# Designing a minibinder against a putative hydrogenase from Pyrococcus furiosus

The target is a putative hydrogenase from Pyrococcus furiosus.

Target sequence: MKEGDSLLNVAGPLGTPVPMEKFGKILAIGAYTGIVEVYPIAKAWQEIGNDVTTLHVTFEPMVILKEELEKAVTRHIVEPVPLNPNQDFLANMKNVSQRLKEKVRELLESEDWDLVFMVGPVGDQKQVFEVVKEYGVPMKVDLHPIMVDGLEHHHHHH

Starting binder sequence: MTDEEIAKKIFEIAKENIGLSEEQEEEFEEDLDFFKEVLSTEQLEQILEFFKENEGELSSNSEEIRNSDLNIFDAIIFLLMRQ

In silico complex, binder last:
Amino acid sequence: MKEGDSLLNVAGPLGTPVPMEKFGKILAIGAYTGIVEVYPIAKAWQEIGNDVTTLHVTFEPMVILKEELEKAVTRHIVEPVPLNPNQDFLANMKNVSQRLKEKVRELLESEDWDLVFMVGPVGDQKQVFEVVKEYGVPMKVDLHPIMVDGLEHHHHHH
Amino acid sequence: MTDEEIAKKIFEIAKENIGLSEEQEEEFEEDLDFFKEVLSTEQLEQILEFFKENEGELSSNSEEIRNSDLNIFDAIIFLLMRQ
């Protein structure tokens, strides 16, 4: 066996493990609580020699794992979005979606990437994918329940 | 099975158990088309097995899924993984 072979796959909650390989420069994105799944994956990618940047886009009071990710990867970026009490939950989620698209485009315009990985709502994954396609970068996703206050009790807020 | 066949089976399970509107079916099909672009065949197979294993829960929660403001796939994952 040669060094650099895949060590172990890191399993997501619904899907197969992501490939634990050396891709080069990786942008790993967590929307909301998706960062919880991103953290162990990004750490493992960094440990095998990838240059990992993590991006967390979420509501400001829900920023988590900041110090842990700063220690685990080359660069950890947090984009906190204010929760606007004068807007409903879906409008607030659209603010997050917009910030996410803007930041991803900014990073893709300014740097070269070998892989984009994302955990977050499917709608946001699709919007990010459209941006990433413009730059010809491969993208992978995994599926994870979104853990925001409104999401856990969304049927009660109708 | 091909990715197309897997996605079709996932769609049929959702359709049979949830009772989606025409607009919701179109959204769900778009999500499956997206997944064929960004997931491996193995990941798609695991999603199919998840849907097969949880048909009863899809049916039991169908009204809540249909009436969610969320993307249908997100609503399914949230409800079924929180139980």
């Amino acid at each position: 066996m040669k060094e650099g072979d895949s060590l172990l796959n890191v399993a997501g909650p619904l899907g197969t493990p992501v490939p634990m390989e050396k891709f080069g420069k990786i942008l790993a994105i967590g929307a909301y609580t998706g960062i919880v799944e991103v953290y162990p994956i990004a750490k493992a990618w960094q440990e095998i020699g990838n240059d990992v940047t993590t991006l967390h886009v979420t509501f400001e009071p829900m920023v988590i794992l900041k110090e842990e990710l700063e220690k685990a990867v080359t660069r950890h970026i947090v984009e906190p979005v204010p929760l606007n009490p004068n807007q409903d939950f879906l409008a607030n989620m659209k603010n997050v979606s917009q910030r996410l698209k803007e930041k991803v485009r900014e990073l893709l315009e300014s740097e070269d990437w070998d892989l984009v990985f994302m955990v977050g709502p499917v709608g946001d994954q699709k919007q990010v994918f459209e941006v990433v396609k413009e730059y010809g970068v491969p993208m992978k996703v995994d599926l994870h329940p979104i853990m925001v206050d409104g999401l856990e009790h969304h049927h009660h807020h109708h | 099975m091909t990715d197309e066949e897997i996605a079709k089976k996932i769609f049929e399970i959702a359709k049979e158990n949830i009772g989606l509107s025409e607009e919701q079916e179109e959204e769900f099909e778009e999500d499956l088309d997206f997944f064929k672009e960004v997931l491996s065949t193995e990941q798609l197979e695991q999603i199919l097995e998840f849907f097969k294993e949880n048909e009863g829960e899809l049916s039991s929660n169908s009204e809540e899924i249909r009436n969610s403001d969320l993307n249908i796939f997100d609503a399914i994952i949230f409800l079924l993984m929180r139980q």

All structures and binding changes described here are computational predictions, and none has been confirmed by measurement.

## Trial 1: D74T

D74T, in binder helix 4, is predicted to be strongly deleterious. Asp74 lies against target Pro121 and Val122 and hydrogen-bonds to the Val122 backbone. Threonine only grazes this patch, the bond disappears and the binder shifts. A carboxylate is probably better suited to accepting a backbone NH here. The starting sequence remains the working design.

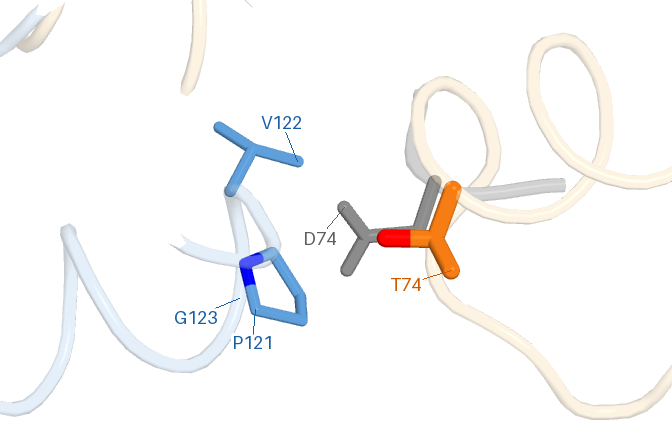
D74T beside target Pro121, Val122 and Gly123, with the old side chain gray, the new one orange and target residues blue. The close-ups each come from a single predicted structure, whose polar contacts are dashed; the discussion ignores those that don't recur across predictions.

## Trial 2: E30D/F34L

With E30D/F34L, both in helix 2, the binder is predicted to bind more weakly. The shorter Asp30 lacks the salt bridge from Glu30 to target Lys126. Phe34 rests on target Gln125, Lys126 and Phe129, whereas Leu34 ends up by target Val36 and Glu37. The binder has docked differently, so neither swap can be judged locally, and both are dropped.

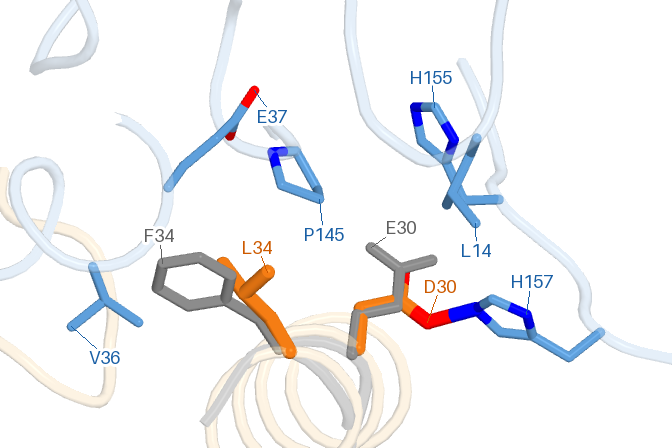
E30D/F34L, with the old binder overlaid on the new pose near target Val36 and Glu37.

## Trial 3: V38I/Q43V/F78Y

V38I/Q43V/F78Y comes out far behind in the prediction. In the working design, Val38 of helix 2 meets target Phe129 and Val141, Gln43 of helix 3 bonds to the target Val141 backbone, and Phe78 of helix 4 touches target Glu152. Valine cannot supply glutamine's side-chain hydrogen bond, but the variant cannot be placed reliably, so the cause stays open.

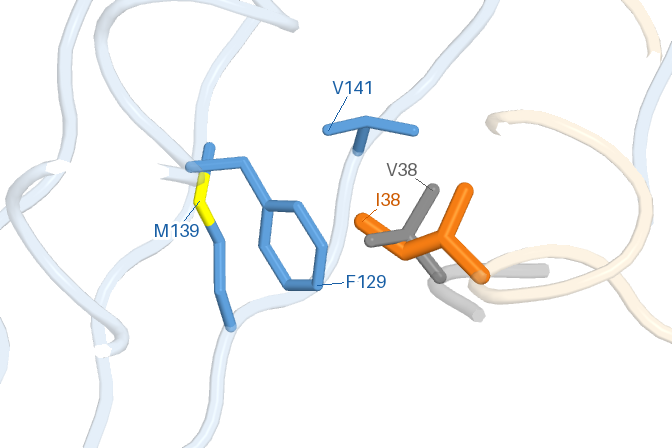
V38I with target Phe129, Met139 and Val141.

## Trial 4: I77T

I77T is predicted to be beneficial. Ile77, in helix 4, contacts target Leu14, Leu143 and Pro145, while the smaller threonine sits against target His144. The binder shifts, and its Val38 forms a backbone-to-backbone hydrogen bond with target Val141. Since hydrophobic contact at 77 is given up, the gain may come from this reseating. I77T enters the working design.

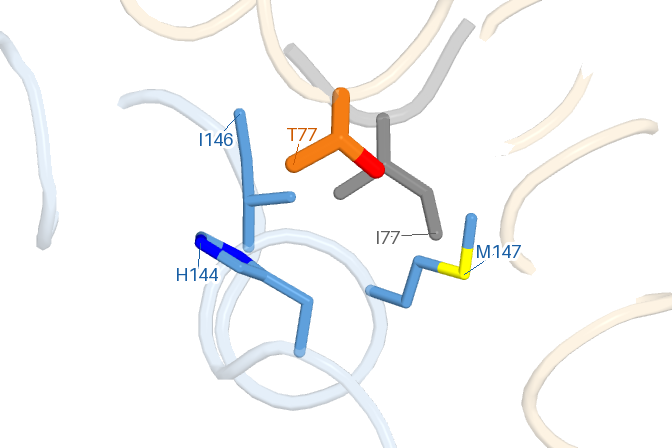
I77T, with the old binder overlaid on the new pose near target His144, Ile146 and Met147.

## Trial 5: N71D

The prediction for N71D, in the loop before helix 4, is much weaker binding. Asn71 leans on target Val122, and aspartate instead forms a salt bridge with target Lys126. The charges match, but the binder moves and its Val38 loses the backbone bond to target Val141, which may outweigh the new pairing. Asn71 stays.

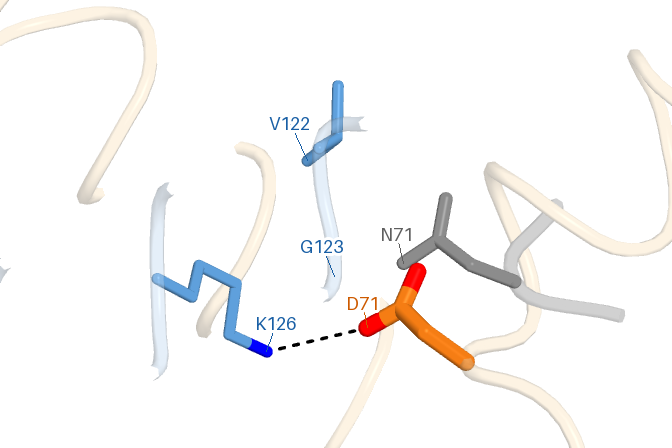
N71D beside target Val122, Gly123 and Lys126.

## Trial 6: I47L/T77L/F78N

I47L/T77L/F78N comes out ahead in the prediction. In helix 3, Leu47 keeps the contact that isoleucine makes with target Leu143. Leu77 trades threonine's contact with target His144 for target Pro13. Where Phe78 has no lasting partner, asparagine hydrogen-bonds to the target Ile146 backbone.

The binder shifts again, giving up its bonds to the target Val141 backbone, while its Phe35, Val38 and Leu39 gain target Leu143, Met139 and Leu14, respectively. Better nonpolar packing and the new polar anchor could both contribute, and no swap can be credited alone. All three are carried forward.

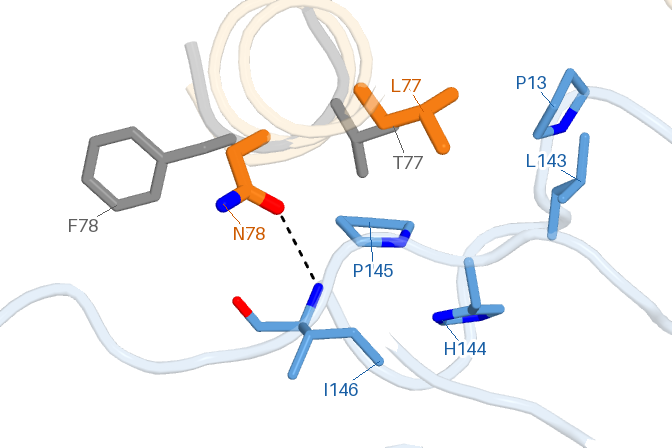
T77L and F78N, with the old binder overlaid on the new pose near target Pro13, Pro145 and Ile146.

## Trial 7: N71D/M81A

N71D/M81A is predicted to be about neutral. Asn71 now only brushes target Val122, and aspartate again pairs with target Lys126. In helix 4, Met81 spans target Gly12, Pro13 and Pro145, of which alanine reaches only Pro145. A gain in charge pairing may be cancelling a loss of packing. The working design is unchanged.

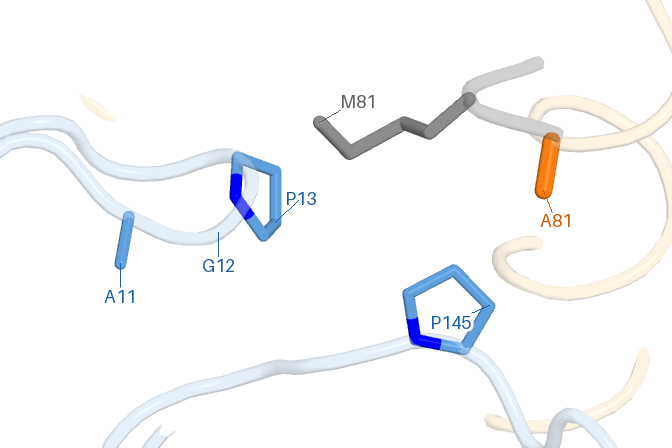
M81A beside target Ala11, Gly12, Pro13 and Pro145.

## Trial 8: E42N/Q46E/D74I

E42N/Q46E/D74I is predicted to be very harmful. In helix 3, Asn42 loses the hydrogen bond from Glu42 to target Thr16. Glu46 preserves glutamine's bonds to target Gly15 and Thr16 but leaves target Leu14. Ile74 touches target Val122 without aspartate's backbone bond, and the pose shifts. The loss at 74 echoes D74T, though the other swaps may share the cost.

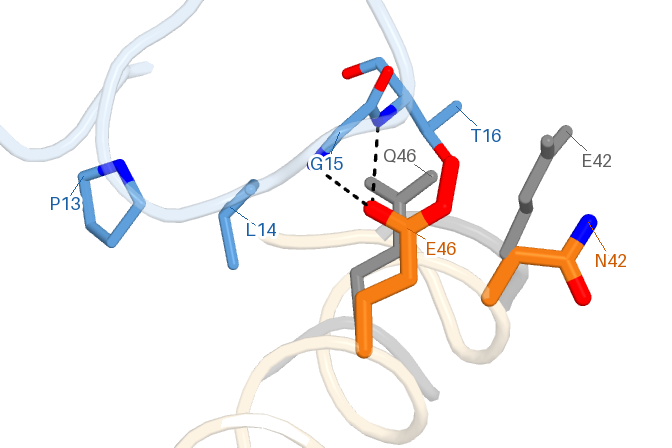
E42N and Q46E along target Pro13, Leu14, Gly15 and Thr16.

## Trial 9: F34L/L39R/F50Y

F34L/L39R/F50Y falls well behind in the prediction. Leu34 keeps phenylalanine's partners. Arg39, in the loop between helices 2 and 3, gains a salt bridge with target Asp142 but gives up leucine's contact with target Leu14. Tyr50, in helix 3, meets Leu14 in place of target Pro13, and binder Gln46 loses its bond to the target Gly15 backbone. The salt bridge seemingly cannot pay for disturbing this largely nonpolar patch.

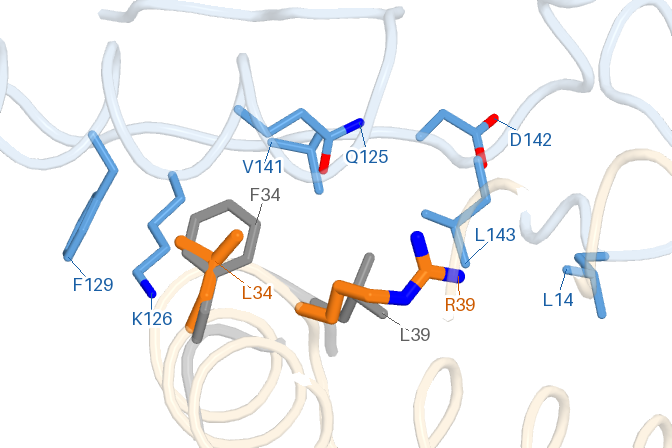
F34L and L39R with target Leu14, Lys126, Phe129, Val141 and Asp142.

## Trial 10: N71E/F73R/N78F

N71E/F73R/N78F is predicted to bind far more weakly. Glu71 loses even asparagine's faint contact and finds no steady partner. Arg73, in helix 4, touches target Val122 as phenylalanine does, but brings a positive charge close to target Lys126. Phe78 exchanges the bond to the target Ile146 backbone for contact with target Asp149 and Glu152. The pose shifts, and both repulsion and the lost anchor are plausible causes.

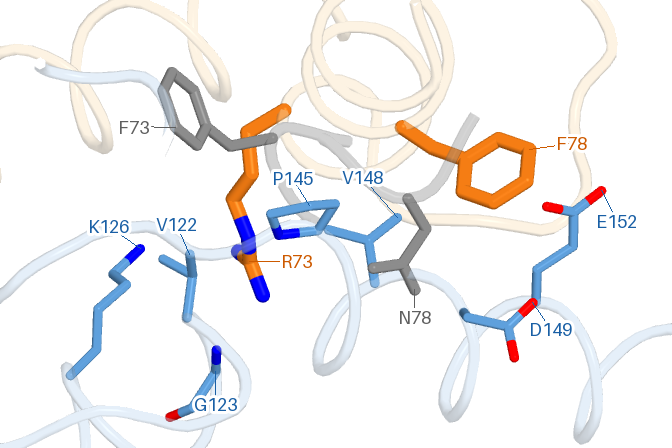
F73R and N78F with target Val122, Lys126, Asp149 and Glu152.

## Trial 11: E37N/L39E/Q46D

The predicted effect of E37N/L39E/Q46D is strongly deleterious. Asn37, in helix 2, stays on target Phe129 like the glutamate it replaces. Glu39 loses target Leu14 and sets a charge against the nonpolar target Val141. Asp46 appears too short for glutamine's hydrogen bonds to target Gly15 and Thr16, and hardly reaches that loop.

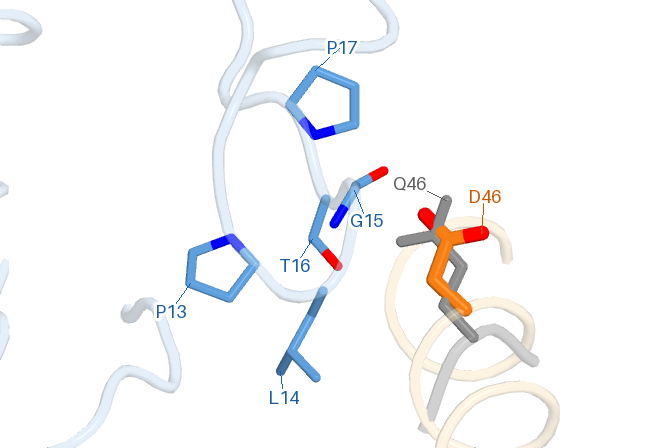
Q46D beside the target loop from Pro13 to Pro17.

## Trial 12: L39Y/F50W/R82E

L39Y/F50W/R82E is predicted to be highly harmful. Tyr39 keeps leucine's partners and adds target Leu143, and Trp50 stays on target Pro13. Near the binder's C terminus, Arg82 touches target Met147, whereas glutamate only skims target Pro145. Binder Val38 loses target Met139. Crowding or the charge reversal could matter, but these modest contact changes do not explain so large a drop.

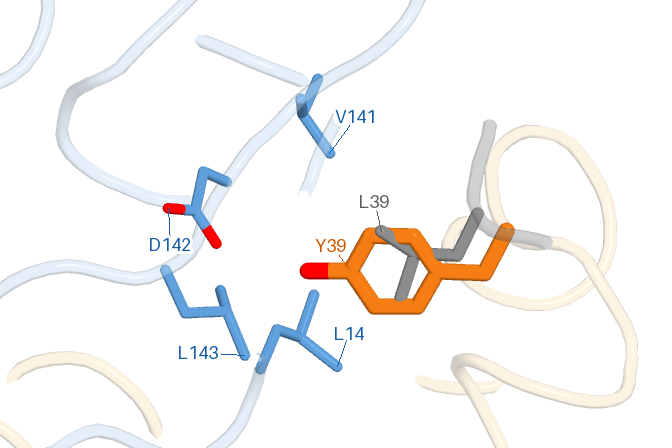
L39Y with target Leu14, Val141, Asp142 and Leu143.

## Trial 13: N71D/L79A

With N71D/L79A, the binder is predicted to bind more tightly. In place of asparagine's slight touch on target Val122, Asp71 rests against target Gly123 and pairs with target Lys126. Binder Asp74 gains a bond to the Gly123 backbone. Position 79, in helix 4, has no steady target contact as leucine or alanine, so any effect there is probably indirect.

The same salt bridge has now accompanied a predicted loss, no change and a gain, so its value seems to depend on the surrounding residues and pose. Both swaps join the working design.

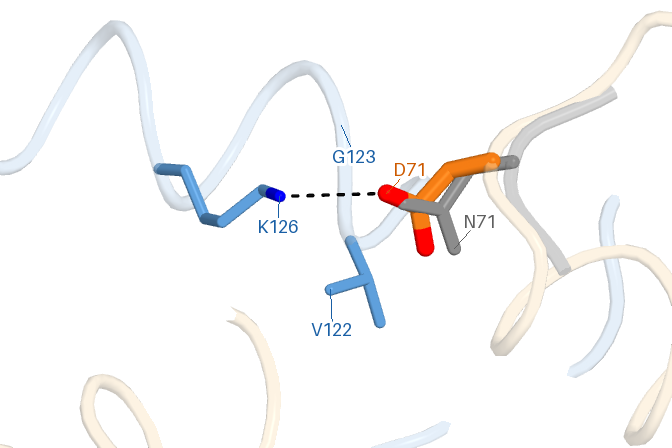
N71D with target Val122, Gly123 and Lys126.

## Trial 14: F34L/E42G/D71Y

F34L/E42G/D71Y comes out behind in the prediction. Leu34 again reaches phenylalanine's partners, though with a smaller surface. Gly42 has no side chain to replace the bond from Glu42 to target Thr16. Tyr71 stays by target Gly123 but cannot form the salt bridge with target Lys126. The lost polar interactions are the most visible costs.

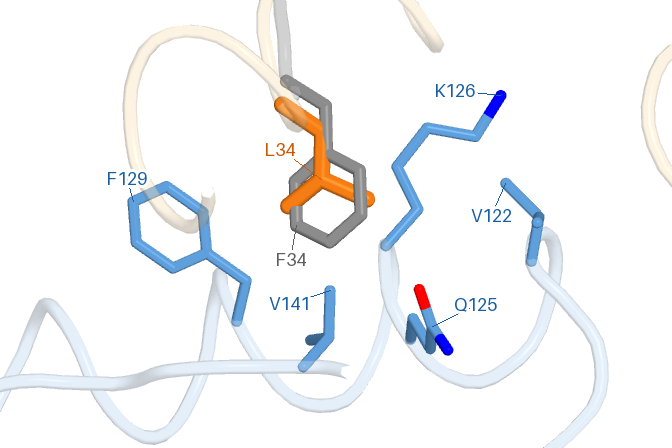
F34L among target Val122, Gln125, Lys126, Phe129 and Val141.

## Trial 15: Q46G/D71Q

Q46G/D71Q is predicted to be deleterious. Gly46 abandons glutamine's bonds to target Gly15 and Thr16, and may also loosen helix 3. Gln71 replaces the salt bridge to target Lys126 with a bond to the target Gly123 backbone. That bond and a new backbone link from binder Leu47 to target Pro13 apparently do not make up the difference.

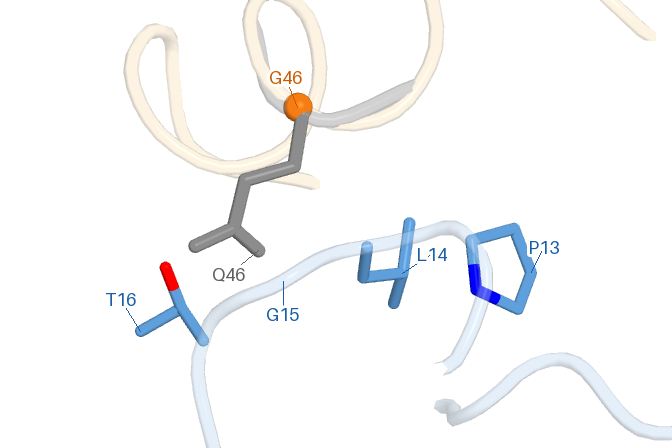
Q46G beside target Pro13, Leu14, Gly15 and Thr16.

## Trial 16: E27D/V38L

The prediction for E27D/V38L is weaker binding. In helix 2, Asp27 loses glutamate's marginal contact with target Lys126. Leu38 meets the same target residues as valine: Phe129, Met139 and Val141. Nearby, binder Glu37 gains a salt bridge with target Lys133, but binder Glu42 and Gln46 lose bonds to target Thr16 and Gly15, respectively. The larger side chain may be nudging helix 3 off that loop.

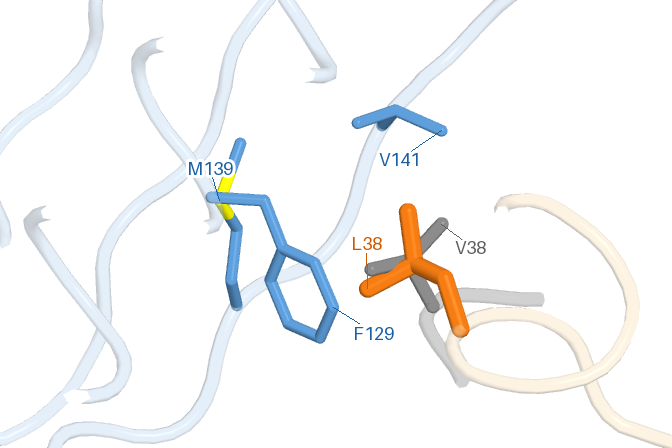
V38L against target Phe129, Met139 and Val141.

## Trial 17: F34E/V38L

F34E/V38L is predicted to bind much more weakly. Leu38 again keeps valine's partners, while binder Leu39 loses target Leu14. Glu34 gives up phenylalanine's contact with target Gln125 and puts a carboxylate against target Phe129, near the like-charged target Glu130. The drop is steeper than with E27D/V38L, suggesting that an acid suits position 34 poorly.

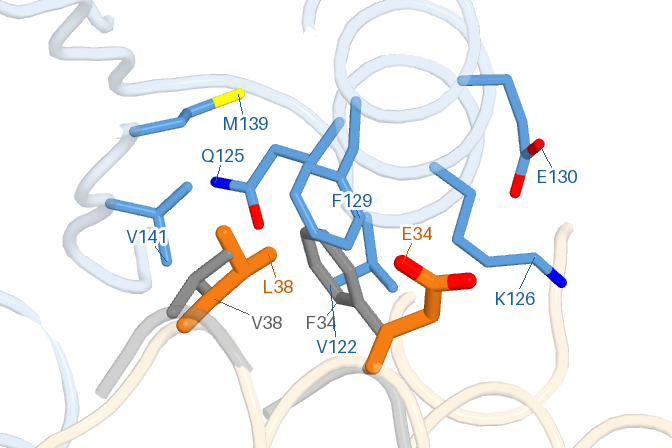
F34E/V38L with target Lys126, Phe129, Glu130, Met139 and Val141.

## Trial 18: V38M

V38M is predicted to be harmful. Methionine retains valine's partners and extends to target Lys140, but binder Glu42 parts from target Thr16 and binder Asp69 from target Leu90. This lone swap supports the idea that extra bulk at 38 costs contacts elsewhere. Valine stays.

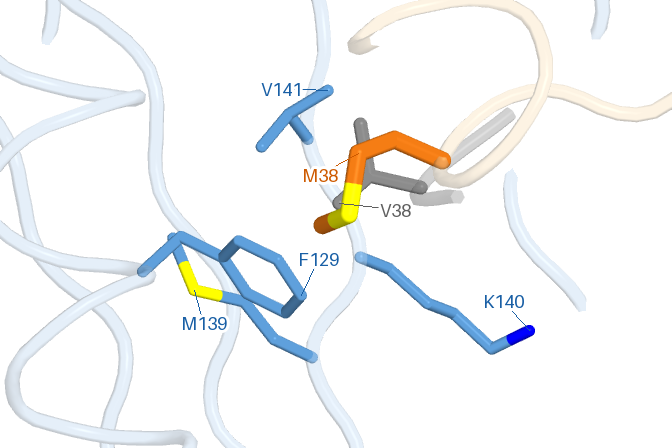
V38M with target Phe129, Met139, Lys140 and Val141.

## The final design

The best design is the one from trial 13, which differs from the start by I47L/N71D/I77L/F78N/L79A. It comes out far ahead of the start in the prediction, with a confidently modelled interface.

Final binder sequence: MTDEEIAKKIFEIAKENIGLSEEQEEEFEEDLDFFKEVLSTEQLEQLLEFFKENEGELSSNSEEIRNSDLDIFDAILNALMRQ

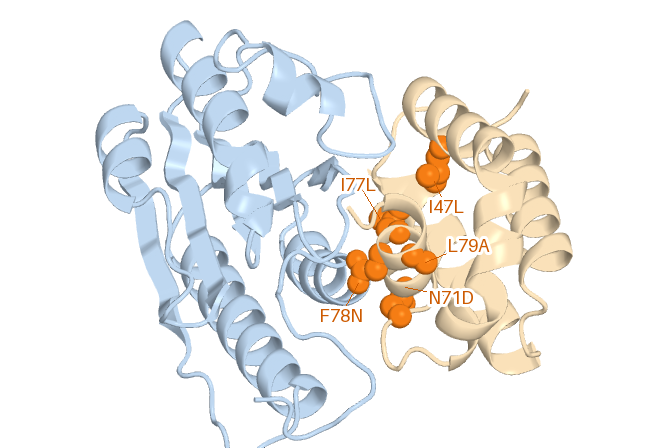
The final complex, with the target pale blue, the binder pale orange and the changed side chains as orange spheres.

## What this target wants from a binder

The predictions favor a nonpolar center. Binder Phe34 and a compact Val38 cover the patch around target Phe129, while Phe35 and Phe73 meet target Val122 and Leu143. Binder Leu39 touches target Leu14 and Val141, and Leu47, Phe50, Leu77 and Met81 lie along target Pro13 and Pro145.

Around this center, they favor polar side chains of the right reach, many aimed at exposed backbone. Binder Asp74 bonds to target Val122 and Gly123, Asn78 to target Ile146, Gln46 to target Gly15 and Thr16, and Glu42 to Thr16. Binder Asp31 and Asp71 pair with target Lys126, although Asp71 accompanies a gain only alongside the other retained swaps.

The predictions disfavor replacing Asp74, enlarging Val38, shortening 42 or 46, and putting charge at 34, 39 or 73. Only the first two rest on single swaps, and the others are inferred from combinations. A new contact is best judged by what happens across the whole interface, since several come with losses elsewhere.